# Side-chain swaps in a minibinder against an HTH marR-type protein

The target was an HTH marR-type domain-containing protein.

Target sequence: MSKNEHLHNVETIMKEMLEIQYKSKMFVNLLSEGESLSQNQLILLLQLKINGGMKATEIAEFFSVTPGAVTSMCDKLEKLELVERVREKEDRRVVKMVLTNSGELKVQDLFLKFPQEKLIDLATILHEVNQLMKKII

Starting binder sequence: MTLEEAFRMLAKQVMGDNEKKAEEVTKYLMELYNAGADGDADRFKKAMRRLGKLIGFNPKKLERYVKMVEEDPEKALIVFMKLLSSMQFMQVQ

The two are predicted to dock like this:
């Protein structure tokens, strides 16, 4: 494979990655339509649902932002009663952000009011992409 | 869409209404790609640090990426792809 063919493949991968990232962000925008939450606040709620809770350092890593920005975002969501801070039983110095019951219901409601046929199509497409990628990586 | 157009889309997403900074971000993204493709690790690392400061990227994560390139310059474009993925959630300055 020539150097030019290699760089063309790298360029294609970068372009397709960015377009997929953009489409994923558009999906979150559609989920949040009519909501007062910011996009990153919504994404954080989704991540907390998926992971069962996150430490501030994990949130900062995920969003690639400073601890101060994480603290501000979490404070706002706590005031909305969608998240809470919980100390781990095995190490009470460790504080995680977790969804409250209201936060769990908020996430559920967002998905329930989204067009169900589009959710099925997206889930199918994402699954097929993952299956294809497993053949390579 | 071209690679530069994709970078501009990401830059505008990160910088919002600040067109001057979005243009700067686009230029740094192009420089990172070109430096990585040229195998120029020093130019790549300098551009990555400048971009990171401009967009408020997590300093510890940025330095981990810089160190990865220092230890293995051939990973520059892989590290760049990690940076691009990390930027998708940024909407500050």
């Amino acid at each position: 494979m020539s150097k030019n063919e290699h760089l063309h493949n790298v360029e294609t991968i970068m372009k397709e990655m960015l377009e997929i990232q953009y489409k994923s962000k558009m999906f979150v925008n559609l989920l949040s339509e009519g909501e007062s939450l910011s996009q990153n606040q919504l994404i954080l709620l989704l991540q907390l649902k998926i992971n069962g809770g996150m430490k501030a350092t994990e949130i900062a890593e995920f969003f690639s932002v400073t601890p101060g920005a994480v603290t501000s975002m979490c404070d706002k969501l706590e005031k909305l009663e969608l998240v809470e801070r919980v100390r781990e039983k095995e190490d009470r110095r460790v504080v995680k952000m977790v969804l409250t019951n209201s936060g769990e219901l908020k996430v559920q409601d967002l998905f329930l009011k989204f067009p169900q046929e589009k959710l099925i199509d997206l889930a199918t497409i994402l699954h097929e992409v993952n299956q294809l990628m497993k053949k390579i990586i | 869409m071209t690679l530069e157009e994709a970078f501009r889309m990401l830059a505008k997403q990160v910088m919002g209404d600040n067109e001057k900074k979005a243009e700067e971000v686009t230029k740094y993204l192009m420089e990172l790609y070109n430096a990585g493709a040229d195998g120029d690790a020093d130019r790549f690392k300098k551009a990555m640090r400048r971009l990171g400061k401009l967009i408020g990227f997590n300093p510890k994560k940025l330095e981990r990426y810089v160190k990865m390139v220092e230890e293995d310059p051939e990973k520059a474009l892989i590290v760049f792809m990690k940076l691009l993925s990390s930027m998708q959630f940024m909407q500050v300055q």

All structures and binding changes described here were predicted by computer, and none was measured.

## K61->E + L84->F

Binder K61 formed a salt bridge with target E61 and hydrogen-bonded to that residue's backbone and to target S64. Binder L84 rested against target M14 and L18. Swapping both was predicted to be severely damaging, and the starting design remained the baseline.

The mutant could not be placed reliably on the target. Glutamate probably turned attraction to target E61 into repulsion, while phenylalanine may have crowded the leucine's site.

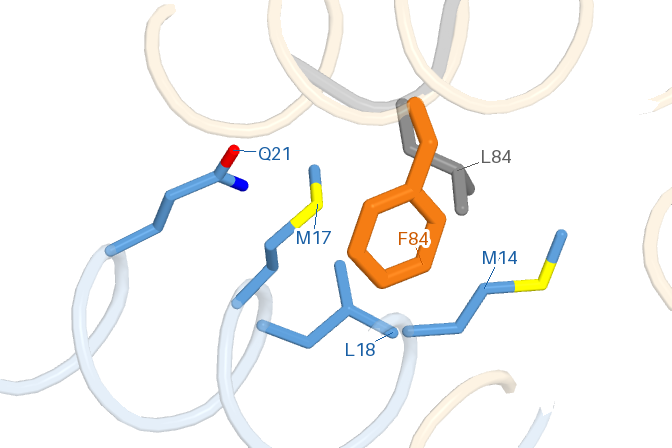
L84->F overlaid on the baseline pose near target M14, M17, L18 and Q21, with the old side chain gray, the new one orange and target residues blue. In every panel, a dashed line is a polar contact in that particular model; a bond that most other predictions lack is treated as absent in the text.

## A37->G + M81->Q

Binder A37 in helix 2 touched target L7, and binder M81 in helix 5 touched target M14. These swaps were predicted to diminish binding and were dropped.

Glycine hardly reached target L7, and glutamine lay against target M17 instead of M14. Losing a methyl group and exchanging a thioether for a polar amide plausibly reduced hydrophobic contact at both sites.

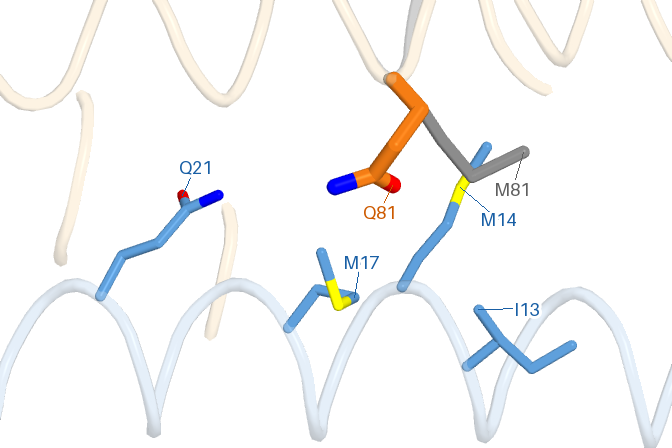
M81->Q beside target I13, M14, M17 and Q21.

## F57->L + K61->E

Binder loop residue F57 leaned on target S64, which binder K61 engaged along with target E61. The pair was predicted to be harmful, leaving the baseline unchanged.

No dependable arrangement of the complex emerged. A second setback involving K61->E was consistent with charge repulsion, although that swap was never tested alone.

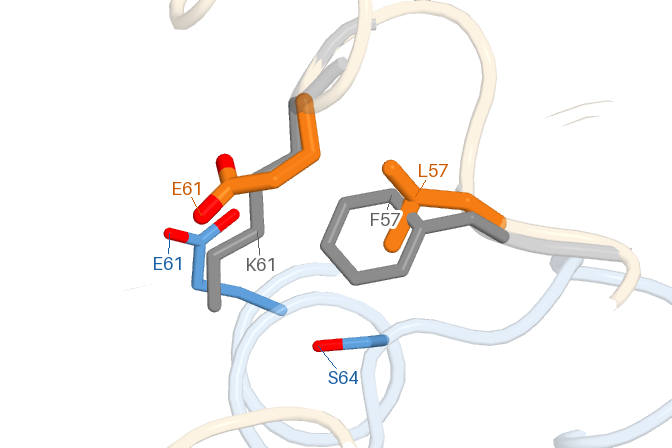
F57->L + K61->E overlaid on the baseline pose, with target E61 and S64.

## G56->K + F89->Y

Both positions lay in binder loops. G56 only grazed target S64 and V65, whereas F89 nestled against target I43, F62 and F63 and made a backbone hydrogen bond to target N40. The mutant was predicted to boost binding and became the baseline.

Tyrosine preserved the aromatic ring and its contacts, while lysine merely brushed target S64. The contacts did not explain the gain.

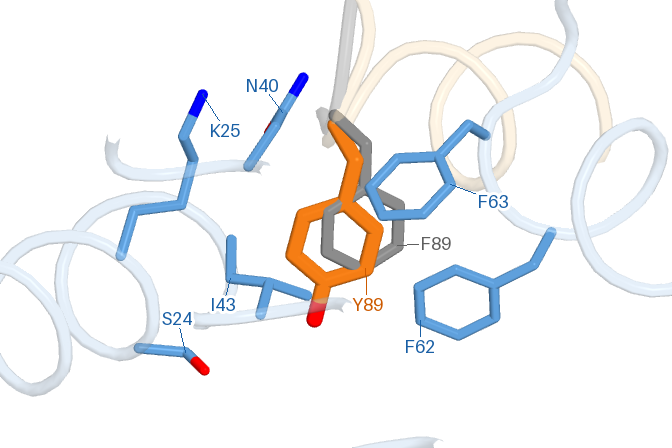
F89->Y among target N40, I43, F62 and F63.

## L3->Y + R64->A

Binder L3 in helix 1 lay against target E11 and K15, and binder R64 in helix 4 formed a salt bridge with target E61. Replacing them was predicted to diminish binding sharply, so neither swap was kept.

The modelled binding position became uncertain. Alanine could not supply the salt bridge, and tyrosine may have been too bulky for the leucine's place.

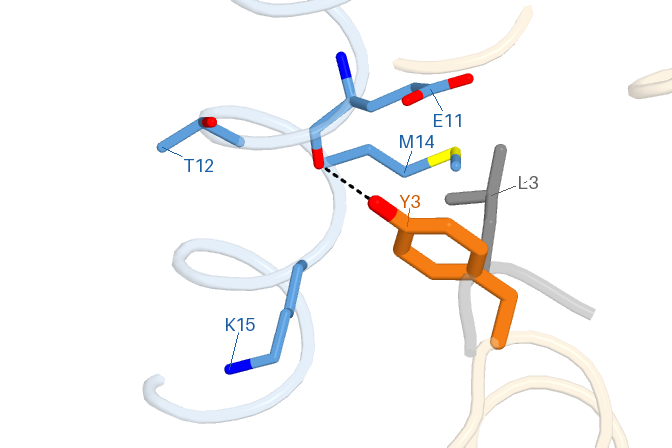
L3->Y near target E11, M14 and K15.

## A37->N + Y89->H

Binder A37 touched target L7, while binder Y89 covered target I43, F62 and F63. This combination was predicted to be very harmful and was discarded.

There was no trustworthy complex to inspect. Both swaps put more polar groups at hydrophobic contacts, and histidine's smaller ring may have covered the target's phenylalanines poorly.

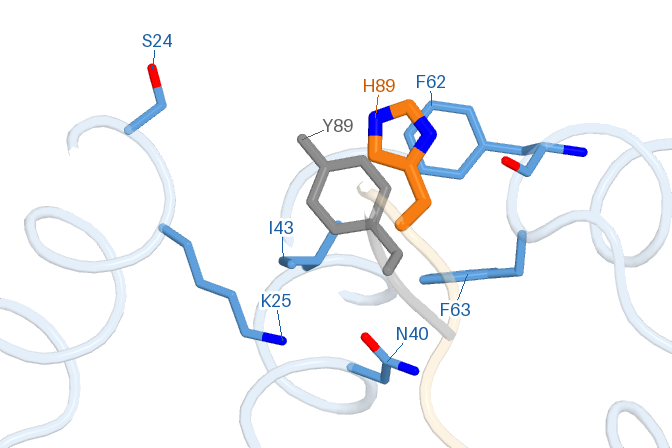
Y89->H with target N40, I43, F62 and F63.

## Y33->F + L77->K

Binder Y33 in helix 2 contacted target M14, and binder L77 in helix 5 contacted target V10 and M14. The swaps were predicted to be highly damaging, and the baseline stood.

The mutant's placement was unresolved. Burying a lysine charge against nonpolar side chains seemed the likelier problem, though losing the tyrosine hydroxyl could also have mattered.

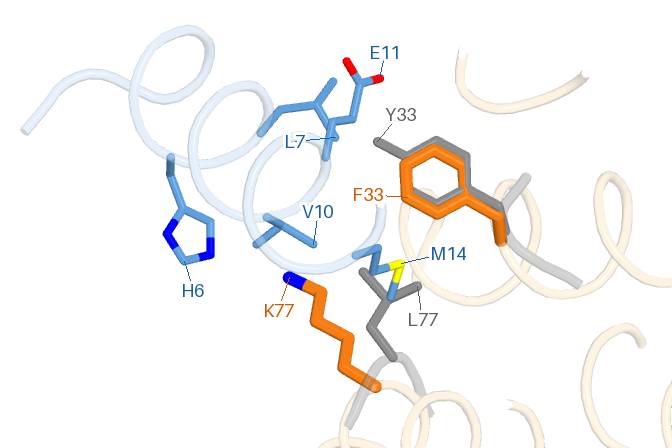
Y33->F + L77->K near target L7, V10 and M14.

## F57->Q + M81->Y

In the baseline, binder F57 met target S64 and binder M81 met target M14 and M17. Changing them was predicted to diminish binding greatly, and the mutant was set aside.

No convincing binding geometry was found. A rigid tyrosine may not have fitted where methionine could bend, and glutamine gave up the broad aromatic surface at binder position 57.

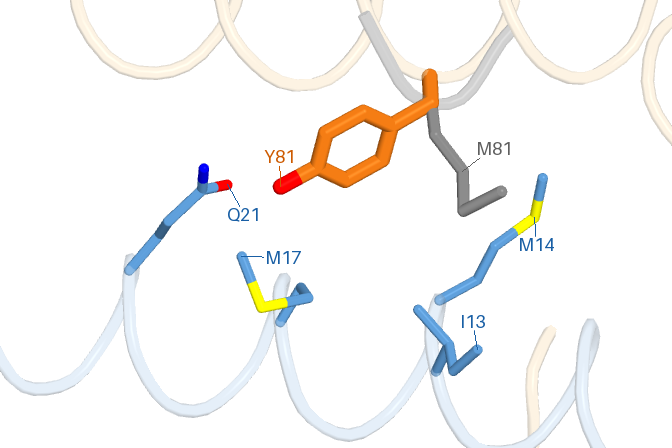
M81->Y beside target I13, M14, M17 and Q21.

## L77->F + M90->L

Binder L77 sat against target V10 and M14, and binder loop residue M90 touched target S64. Together the swaps were predicted to be advantageous, and both entered the baseline.

Phenylalanine kept the old partners and also reached target L7, while leucine still touched target S64. Elsewhere, binder K61 gained packing against target S64, as did binder M81 against target I13. The larger ring plausibly covered more of the target's hydrophobic helix face, although its contribution was not isolated.

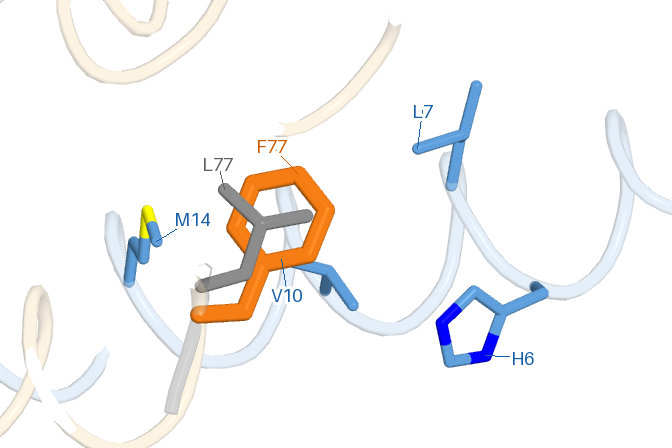
L77->F with target H6, L7, V10 and M14.

## Q13->W + L84->F

Binder Q13 in helix 1 touched target K25, and binder L84 fitted among target M14, M17 and L18. The two enlargements were predicted to be strongly harmful and were not retained.

The complex could not be modelled with confidence. Both mutants containing L84->F had fared very poorly, suggesting limited room there, but the bulky tryptophan may have shared the blame.

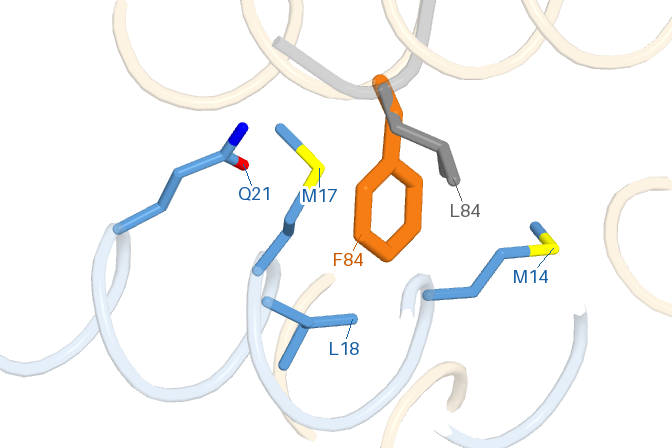
L84->F among target M14, M17, L18 and Q21.

## L3->I + F7->Y

Along binder helix 1, L3 contacted target E11 and K15, and F7 contacted target L18. These swaps were predicted to be tolerated, with binding essentially unchanged, and the baseline was left as it was.

Isoleucine kept the leucine's partners and added target M14, while tyrosine stayed on target L18. Each roughly preserved the size and character of its predecessor, which probably explained the even result.

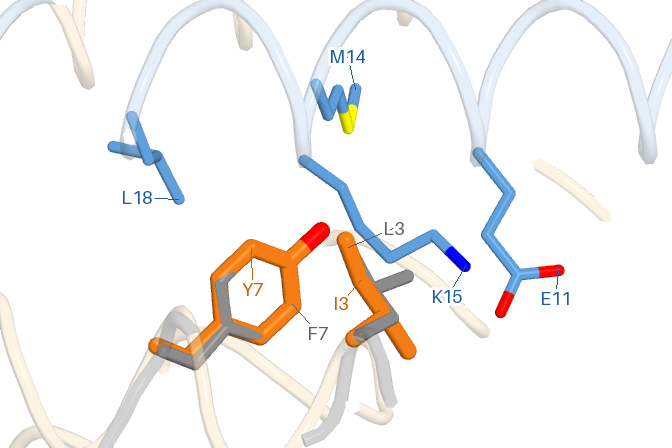
L3->I + F7->Y alongside target E11, M14, K15 and L18.

## M81->L + Y89->P

Binder M81 touched target I13, M14 and M17. Binder Y89 lay on target I43, F62 and F63, with its backbone bonded to target N40. The mutant was predicted to be severely damaging and went no further.

Its position on the target was indeterminate. Proline was the stronger suspect, since it removed the aromatic ring and the backbone amide hydrogen and restricted the loop's shape. The milder leucine swap could not be judged separately.

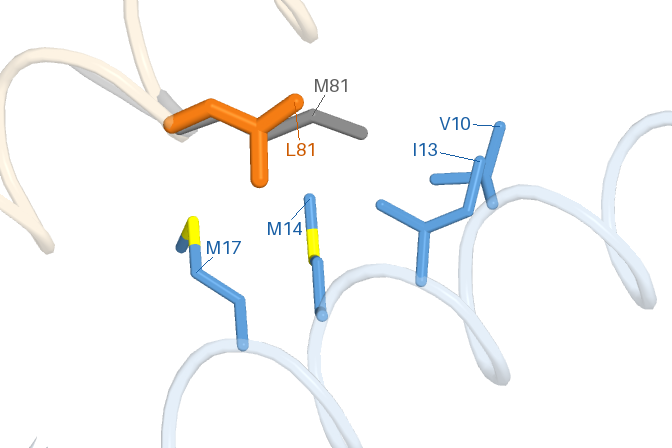
M81->L overlaid on the baseline pose near target V10, I13, M14 and M17.

## M9->W + R64->H

Binder M9 in helix 1 rested on target Y22, and binder R64 paired with target E61. The changes were predicted to diminish binding and were rejected.

Tryptophan spread across target Q21, Y22 and K25, and binder L84 gained a backbone hydrogen bond to target Q21. Histidine, however, found no lasting partner. Binder N58 lost its backbone bond to target S64 and its packing against target V65, and binder K61 lost its packing against target S64. The extra contacts apparently could not offset the missing salt bridge and the loosening nearby.

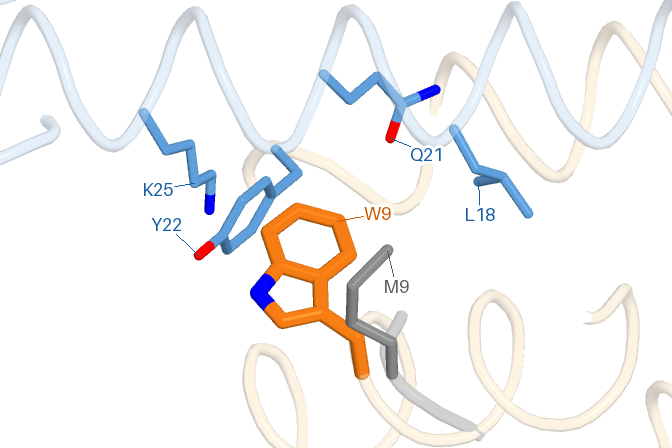
M9->W near target L18, Q21, Y22 and K25.

## L3->E + A37->Y

Binder L3 lay against target E11 and K15. Binder A37 touched target L7 and made a backbone hydrogen bond to target K3. This pair was predicted to be very damaging, so the baseline held.

No reliable fit was obtained. Glutamate may have been repelled by target E11 despite the nearby lysine, and tyrosine may have overfilled a space suited to alanine.

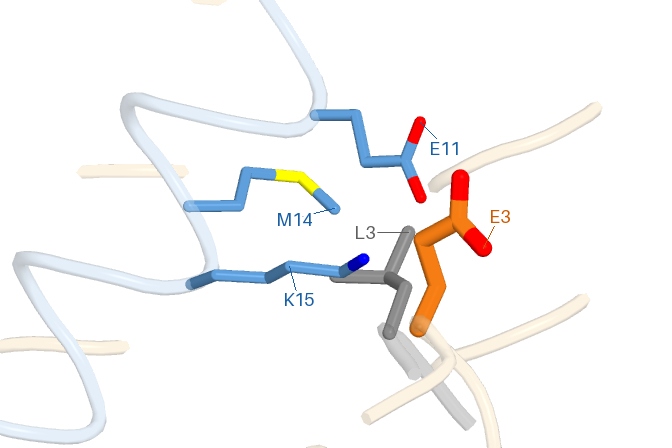
L3->E beside target E11, M14 and K15.

## L10->K + M81->I

Binder L10 in helix 1 touched target L18, and binder M81 touched target I13, M14 and M17. The swaps were predicted to be helpful, and the mutant became the baseline.

Lysine kept the contact with target L18 and added a hydrogen bond to target Q21, while isoleucine retained target M14 and M17. Binder M1 and L84 gained backbone hydrogen bonds to target K15 and Q21, respectively. Packing was lost between binder M1, A6 and K61 and their respective target partners E19, L18 and S64.

Lysine plausibly suited the edge of a hydrophobic patch, laying its carbon chain on leucine while its tip reached a polar partner. Either swap could nevertheless have driven the gain.

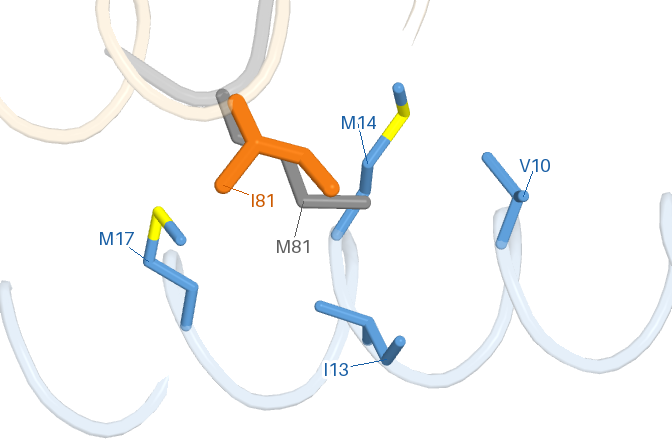
M81->I with target V10, I13, M14 and M17.

## F77->H + L90->M

Binder F77 now contacted target L7 and V10, while binder L90 only skimmed target F63, S64 and V65. The swaps were predicted to be harmless but brought no clear gain and were not adopted.

Histidine lay against target V10 and M14, and methionine against target S64. Binder Y33 regained contact with target M14, and binder K61 regained its salt bridge with target E61. A flat, largely uncharged ring may have been enough at position 77, or the other contacts may have compensated.

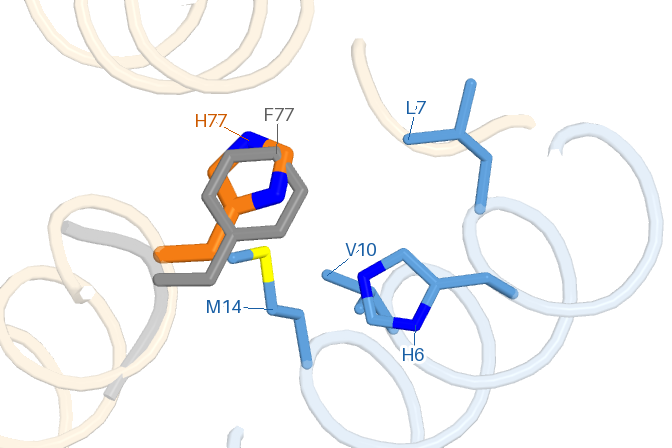
F77->H near target H6, L7, V10 and M14.

## L3->M + A37->M

Binder L3 still met target E11 and K15, and binder A37 engaged target K3 and L7. Introducing methionine at both was predicted to be harmful, and neither swap was kept.

Binder M3 added target M14, while binder M37 kept target L7 but lost the bond to target K3. Binder Y33 and L90 picked up target M14 and V65, respectively, but binder F77 lost target L7, and binder L84 lost target M14 and its bond to target Q21. Since the tolerated isoleucine at position 3 had made the same contacts as methionine, added bulk at position 37 seemed the likelier cause.

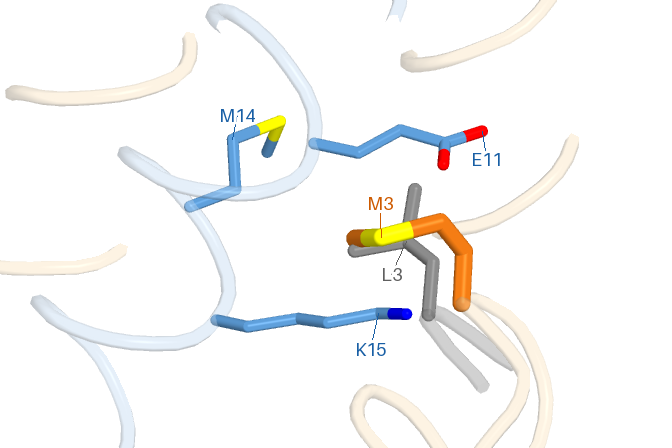
L3->M beside target E11, M14 and K15.

## G56->K + F89->Y + L77->F + M90->L + L10->K + M81->I

The best design carried these six swaps, which together were predicted to boost binding greatly over the start and gave a confidently modelled interface.

Final binder sequence: MTLEEAFRMKAKQVMGDNEKKAEEVTKYLMELYNAGADGDADRFKKAMRRLGKLIKFNPKKLERYVKMVEEDPEKAFIVFIKLLSSMQYLQVQ

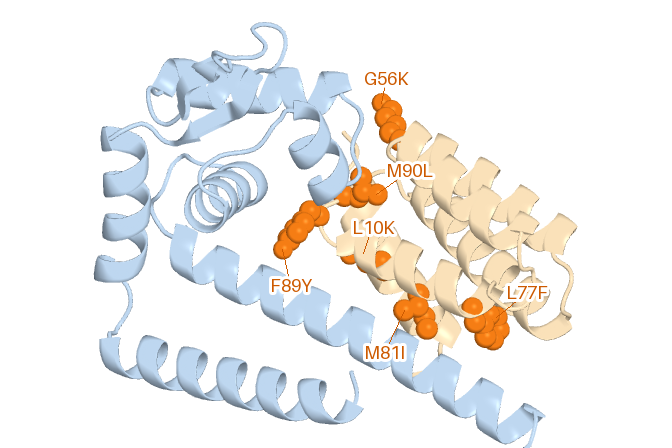
The whole final complex, with the target pale blue, the binder pale orange and side chains that differ from the start as orange spheres.

## What the predictions favored

Because swaps came in pairs, preferences at single positions remained inferences. The predictions favored hydrophobic cover along target L7, V10, M14, M17 and L18, supplied by binder F7, A37, F77, F80, I81 and L84. The preferred residues were a ring at 77, medium-sized aliphatic chains at 3, 81 and 84, and alanine at 37, where every replacement accompanied a loss. At the patch's edge, binder K10 combined packing with a hydrogen bond to target Q21.

Elsewhere, the favored binder placed tyrosine or phenylalanine at 89 against target I43, F62 and F63. It kept positive K61 and R64 facing target E61, with F57 against target S64 and N58 hydrogen-bonded to target S64 and V65.

The predictions argued against reversing or removing those positive charges, and against lysine at binder position 77, histidine or proline at 89, glutamate at 3, and aromatic bulk at 3, 37, 81 or 84. Larger side chains that added contacts did not improve predicted binding when established interactions were lost in the same mutant.